Researcher: The target is a bacterial FMN-dependent NADH:quinone oxidoreductase.

Its sequence is: MKKVLYIKANIKPEGQSRTFKVSDSFIEEYRTLNPEDEIITLDLYNEGINFLKAEDLTAVFGEKTSASRNHPILKYAYQIAEVDKIVIAAPMWNLGTPAIVKAYFDYTSVTGITFKYTANGPVGICKANKALIVSGRGGDYSSEIGSQFEMGERYLRTILAFFGVKDVKSIAVENLDVMGMDIDKIVSDSVEEAKEIAKNF

The starting minibinder is: SDPEEEAEWPVEPGARPALVAQLKPLAAKIRRALEHEPDNEQFQEGLAWVEHLIAHPEEAKLGDLPYIAFLEDVVAVRLAMQ

Here is the predicted structure of the unmutated complex.
Amino acid sequence: MKKVLYIKANIKPEGQSRTFKVSDSFIEEYRTLNPEDEIITLDLYNEGINFLKAEDLTAVFGEKTSASRNHPILKYAYQIAEVDKIVIAAPMWNLGTPAIVKAYFDYTSVTGITFKYTANGPVGICKANKALIVSGRGGDYSSEIGSQFEMGERYLRTILAFFGVKDVKSIAVENLDVMGMDIDKIVSDSVEEAKEIAKNF
Amino acid sequence: SDPEEEAEWPVEPGARPALVAQLKPLAAKIRRALEHEPDNEQFQEGLAWVEHLIAHPEEAKLGDLPYIAFLEDVVAVRLAMQ
Repeated sequence: MKKVLYIKANIKPEGQSRTFKVSDSFIEEYRTLNPEDEIITLDLYNEGINFLKAEDLTAVFGEKTSASRNHPILKYAYQIAEVDKIVIAAPMWNLGTPAIVKAYFDYTSVTGITFKYTANGPVGICKANKALIVSGRGGDYSSEIGSQFEMGERYLRTILAFFGVKDVKSIAVENLDVMGMDIDKIVSDSVEEAKEIAKNF
Repeated sequence: SDPEEEAEWPVEPGARPALVAQLKPLAAKIRRALEHEPDNEQFQEGLAWVEHLIAHPEEAKLGDLPYIAFLEDVVAVRLAMQ
């Protein structure tokens, strides 16, 4: 009965994404535990998402009509605003998210759809109360020093908070490019963590 | 530190005069946009919010700043469309 939006952003060939190995495992466990819920999979690289252009600004910032729900850009804002739960799976690229993730949030950060202004201040109006961020990282960005350079999960937590999503969990799959690390164990430990999170998601 | 917790932190007292100086021109822009779109509920509510923060800058939080920036962008686009 719930709708889960599963946002995927990685360009690796099928089966080669350690990030997706963890997030797909979360989704499969979730399906097993919640067989009546709908999973809406959004693979960003398979969408027509692009950078906003000047001609797009009228639609994004202009007056909304009943046709807006079918607009090639605004449909994504309505989609994320109306799901019950969000899962975002993306590797860390250049300290942040892949650029297409930012482009997706440029499409969806729309006043009156994902957040709004009230007389008492701004409020997020997305329906979702839970989100999971799964990020694969080449190195260690959880230490006191490394965390100062982590701008992927930090951005995602911030924009989800703007949308009103209060309960955001994350799985950081780290050290994937560090020589000598047991990558299979790192990934399998993260898969086990994902299955535990799914039990109460 | 956790970005969600930091959003609840107040704007530093020393930064409040600069914030008010930013908000006053924004309020004027929203009023001009409302002259063209008097029934725009988001601009009506945004104006009320901005005017409240001008009068009570001690209530501003760090998490408000990006919403102020978004409102500036939206209003600028709508004015350019006029």

Modeller: All structures and outcomes here are computed predictions, plausible but unconfirmed by measurement.

Researcher: The first step is E45→G, in the binder's helix 3. What happens?

Modeller: The glutamate rests against target Y117 and T118 and hydrogen-bonds to the backbone of A119. The predicted effect is positive, and G45 is carried forward. Glycine only grazes those residues, so the benefit may come from leaving room for this stretch of the target.

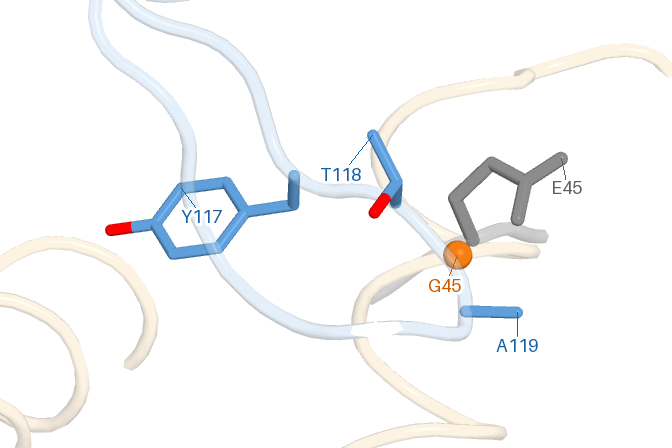
E45→G beside target Y117, T118 and A119, with the old side chain in gray, the new residue in orange and target residues in blue. Throughout, dashed lines are the polar contacts of just the one model drawn; some don't hold up in repeat predictions, and the text doesn't count them.

Researcher: Building on that, what about V74→Y in helix 4?

Modeller: The valine touches target F61. This swap has a positive predicted effect and is kept. Tyrosine retains F61 and reaches target T111, which binder Q42 now also meets. The large ring probably covers surface that valine cannot span.

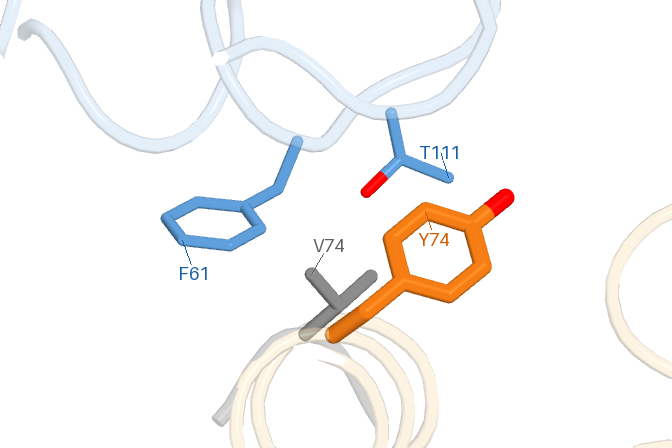
V74→Y with target F61 and T111.

Researcher: And F70→R, one turn back along that helix?

Modeller: The phenylalanine lies against target F115 and F162. The predicted effect is positive, so R70 joins the best design so far. Arginine keeps both contacts, adds target F61 and hydrogen-bonds to the backbone of S109. Its long hydrocarbon stem likely suits the aromatic rings while its tip donates to a backbone carbonyl.

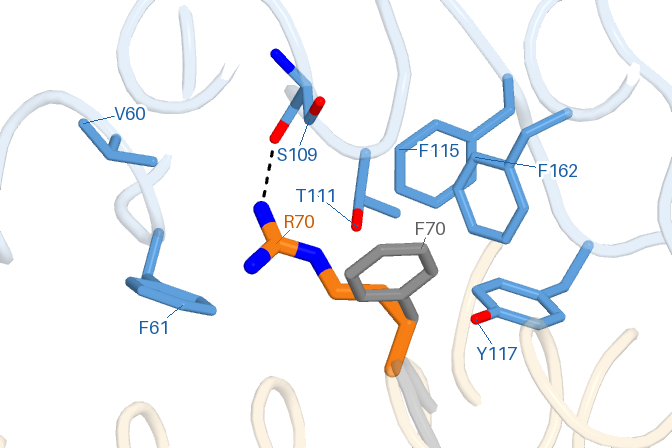
F70→R among target F61, S109, F115 and F162.

Researcher: What if the charge is reversed, with R70→D?

Modeller: Arginine spans target F61, F115 and F162 and bonds to S109. Here the predicted effect is strongly negative, and R70 stays. Of those partners, aspartate keeps only F162. It is short and cannot donate that hydrogen bond, and its charge probably sits poorly among aromatic rings.

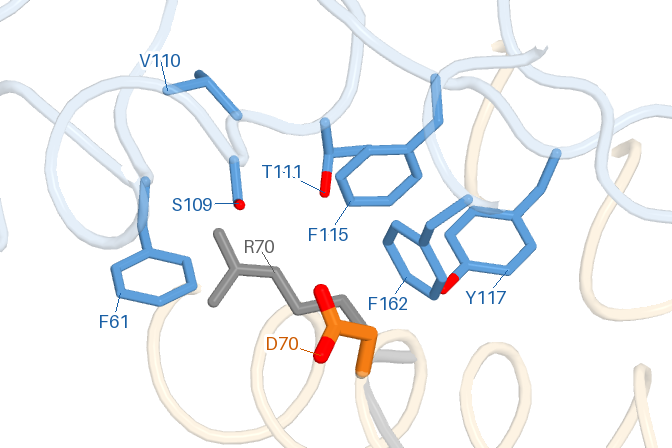
R70→D with target F61, S109, F115 and F162.

Researcher: How does V77→A fare, further along helix 4?

Modeller: This valine also leans on target F61. The predicted effect is roughly neutral, so the best design so far keeps V77. Alanine still reaches F61, and binder D73 and M81 gain contact with that ring, although binder E6 loses its salt bridge to target R154. The neighbors may compensate for the smaller side chain.

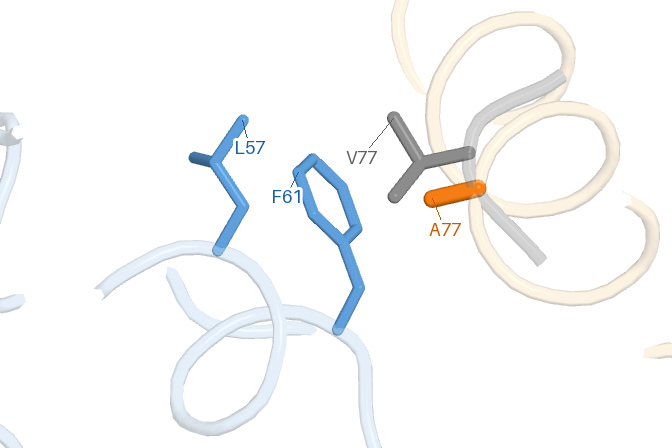
V77→A near target L57 and F61.

Researcher: What does L71→T do in the same helix?

Modeller: Leucine sits against target Y117, and its backbone hydrogen-bonds to that residue. The swap has a large negative predicted effect and is dropped. Threonine preserves both interactions and even adds a hydrogen bond to Y117. That probably fails to repay the loss of leucine's broader nonpolar surface. Elsewhere, binder E37 comes near the like-charged target E63.

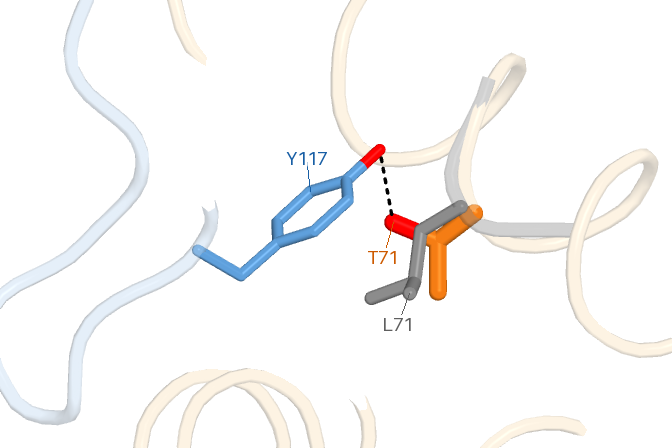
L71→T beside target Y117.

Researcher: And Y67→F, also in helix 4?

Modeller: Tyrosine nestles among target F115, Y117, P122 and F162. Its backbone bonds to Y117, and its hydroxyl to the backbone of F162. The predicted effect is positive, and F67 is carried forward. Phenylalanine keeps all of this except the hydroxyl's bond. Possibly, burying the hydroxyl in this largely nonpolar pocket costs more than its bond returns.

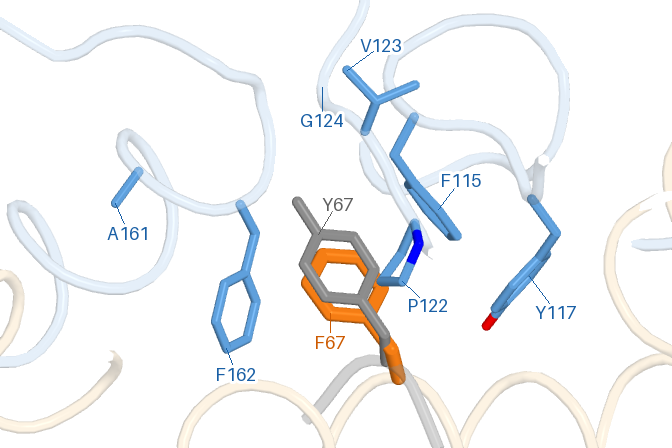
Y67→F among target F115, Y117, P122 and F162.

Researcher: Back in helix 3, what comes of W49→D?

Modeller: Tryptophan covers target Y117, G121 and P122. The predicted effect is sharply negative, and W49 remains. The variant cannot be placed reliably on the target. A small charged group presumably cannot stand in for a broad ring against tyrosine and proline.

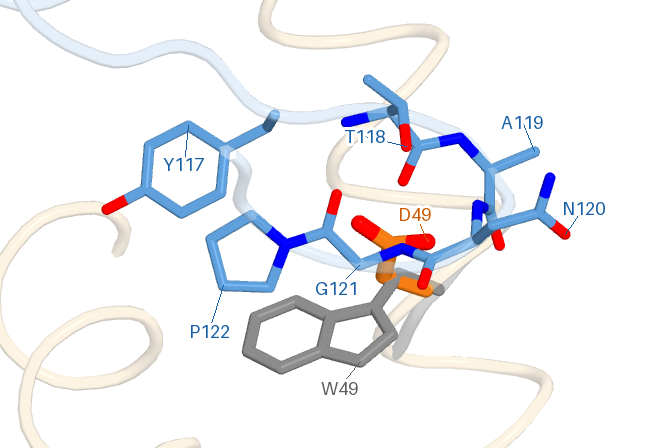
W49→D, with the variant laid onto the earlier design's pose, near target Y117, G121 and P122.

Researcher: What about M81→N, near the end of helix 4?

Modeller: Methionine touches target G62. The predicted effect is negative, so M81 stays. Asparagine makes no lasting contact with the target, probably because it is too short and polar to settle on that surface.

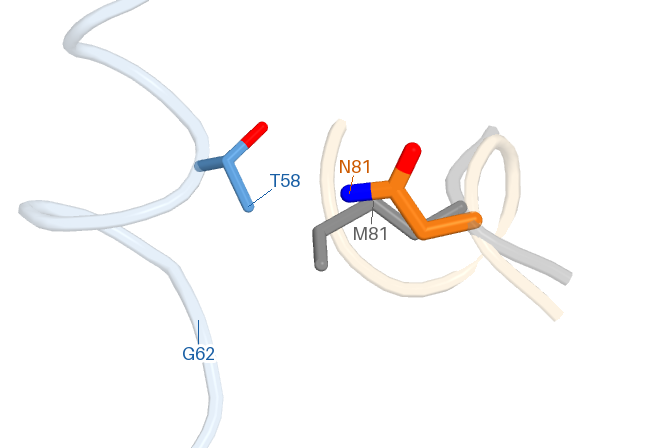
M81→N with target T58 and G62.

Researcher: How does F67→L compare with the best design so far?

Modeller: The ring contacts target F115, Y117, P122 and F162. This step's predicted effect is negative, leaving F67 in place. Leucine keeps the backbone bond to Y117, but its side chain meets only the other three. It probably underfills the pocket.

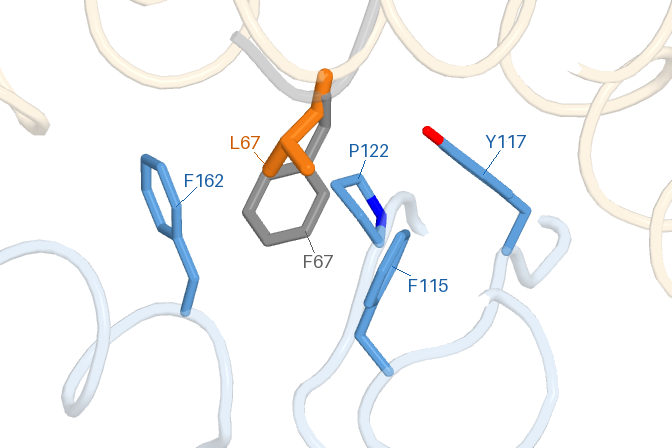
F67→L among target F115, Y117, P122 and F162.

Researcher: Still in helix 4, what about R78→H?

Modeller: Arginine hydrogen-bonds to the backbone of target F61 and lies along G62. With a strongly negative predicted effect, the swap is dropped. Histidine keeps the bond but rests on F61 instead of G62, and binder E6, D73 and M81 lose target contacts. The shorter, stiffer side chain may shift how the binder sits.

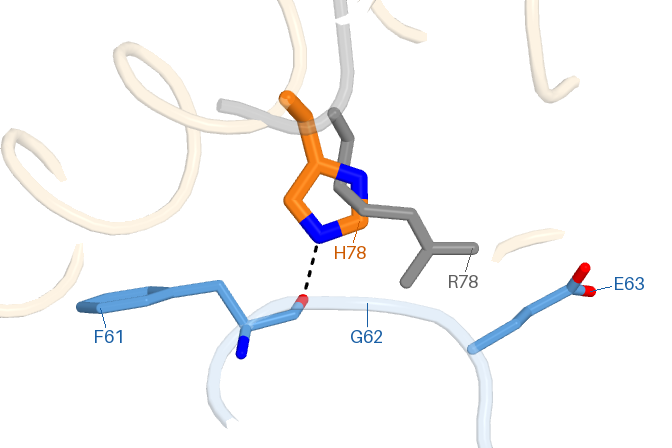
R78→H beside target F61, G62 and E63.

Researcher: Suppose the step is G45→M in helix 3?

Modeller: Glycine just skims target Y117, T118 and A119. The predicted effect is negative, and G45 is retained. Methionine makes fuller contact with all three. Since both glutamate and methionine trail glycine, a long side chain here may hinder the overall fit despite its local contacts.

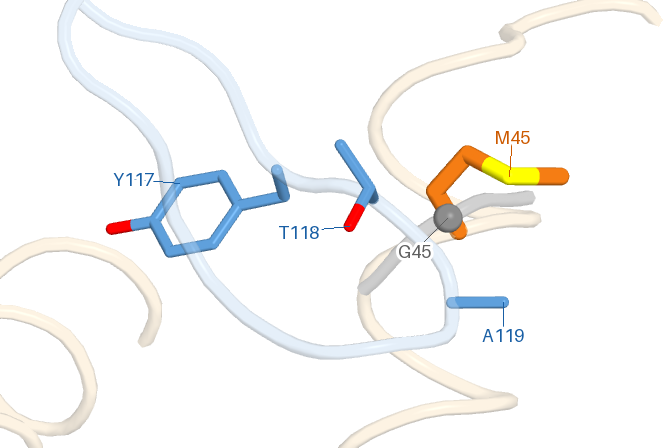
G45→M beside target Y117, T118 and A119.

Researcher: And W49→M, a turn further on?

Modeller: Tryptophan lies across target Y117, G121 and P122. Replacing it has a strongly negative predicted effect, so W49 stays. Methionine meets the same residues, so contacts alone do not explain the drop. The site may need a broad, rigid ring.

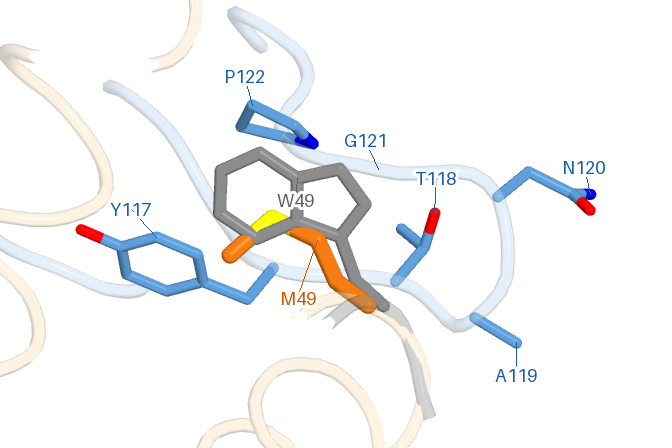
W49→M near target Y117, G121 and P122.

Researcher: What happens with F67→K in helix 4?

Modeller: Phenylalanine sits among target F115, Y117, P122 and F162. The predicted effect is negative by a wide margin, and F67 remains. Lysine keeps the backbone bond to target Y117 but loses side-chain contact with it and with F115. Burying a charge here is probably costly.

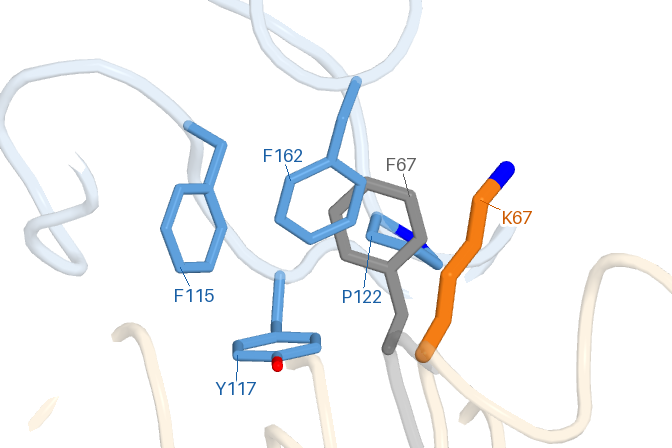
F67→K with target F115, Y117, P122 and F162.

Researcher: And F67→W?

Modeller: Phenylalanine occupies that same pocket. The predicted effect is negative, so F67 is kept. Tryptophan has the same partners, but binder E6 and D73 lose target R154 and F61, respectively. Its bulk may nudge the binder out of position.

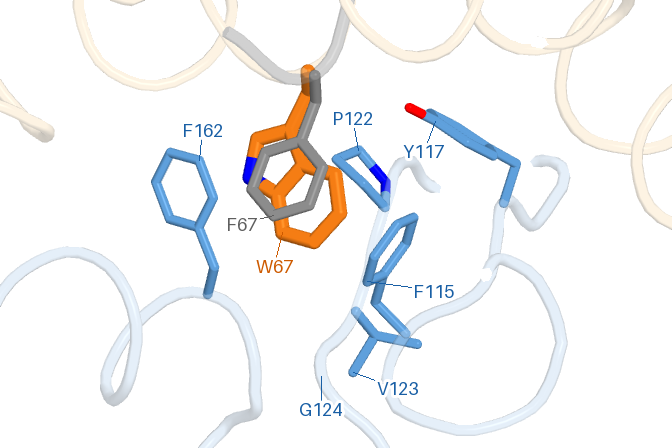
F67→W among target F115, Y117, P122 and F162.

Researcher: What about D2→T, in the binder's opening loop?

Modeller: The aspartate has no persistent contact with the target. The predicted effect is positive, and T2 is kept. Threonine makes no lasting contact either, so direct interactions offer no explanation. The neighboring binder P3 gains contact with target T158, which suggests an indirect effect.

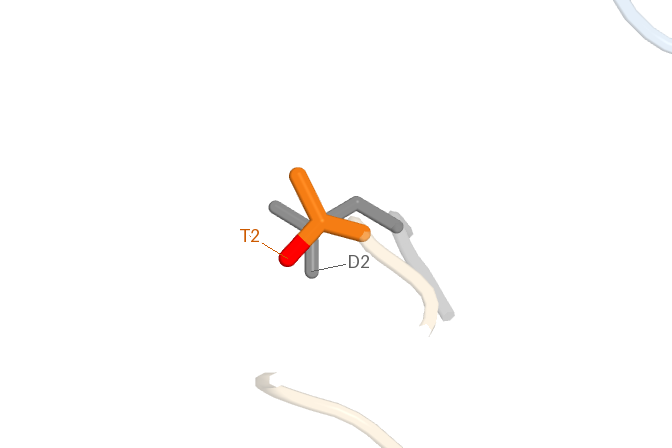
D2→T, with no target residue close enough to be drawn.

Researcher: Which design is best overall?

Modeller: The one combining D2→T, E45→G, Y67→F, F70→R and V74→Y. Relative to the start, the predicted effect is strongly positive, and the interface is modelled with confidence.

Its sequence is: STPEEEAEWPVEPGARPALVAQLKPLAAKIRRALEHEPDNEQFQGGLAWVEHLIAHPEEAKLGDLPFIARLEDYVAVRLAMQ

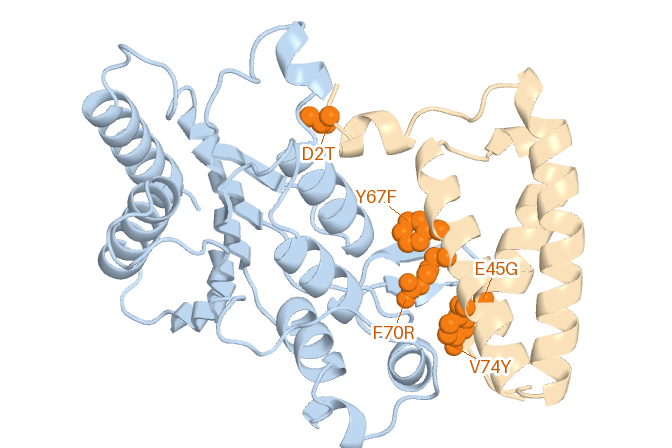
The final complex, with the target pale blue, the binder pale orange and side chains that differ from the start as orange spheres.

Researcher: So what does this target want from a binder?

Modeller: The predictions favor a nonpolar core around target F115, Y117, P122 and F162, formed by tryptophan at binder position 49, phenylalanine at 67 and leucine at 71, with glycine at 45 probably leaving room. Around target F61, they favor tyrosine at 74, methionine at 81, and arginines at 70 and 78 that reach the target's backbone. Position 77 tolerates alanine, and position 2 prefers threonine to aspartate. Binder E4 and E6 form modelled salt bridges with target R157 and R154, though no swap tests them directly.

The predictions disfavor long side chains at 45, aspartate or methionine at 49, and lysine, leucine or a larger aromatic at 67. They also disfavor aspartate at 70 and the shorter polar replacements tried at 71, 78 and 81.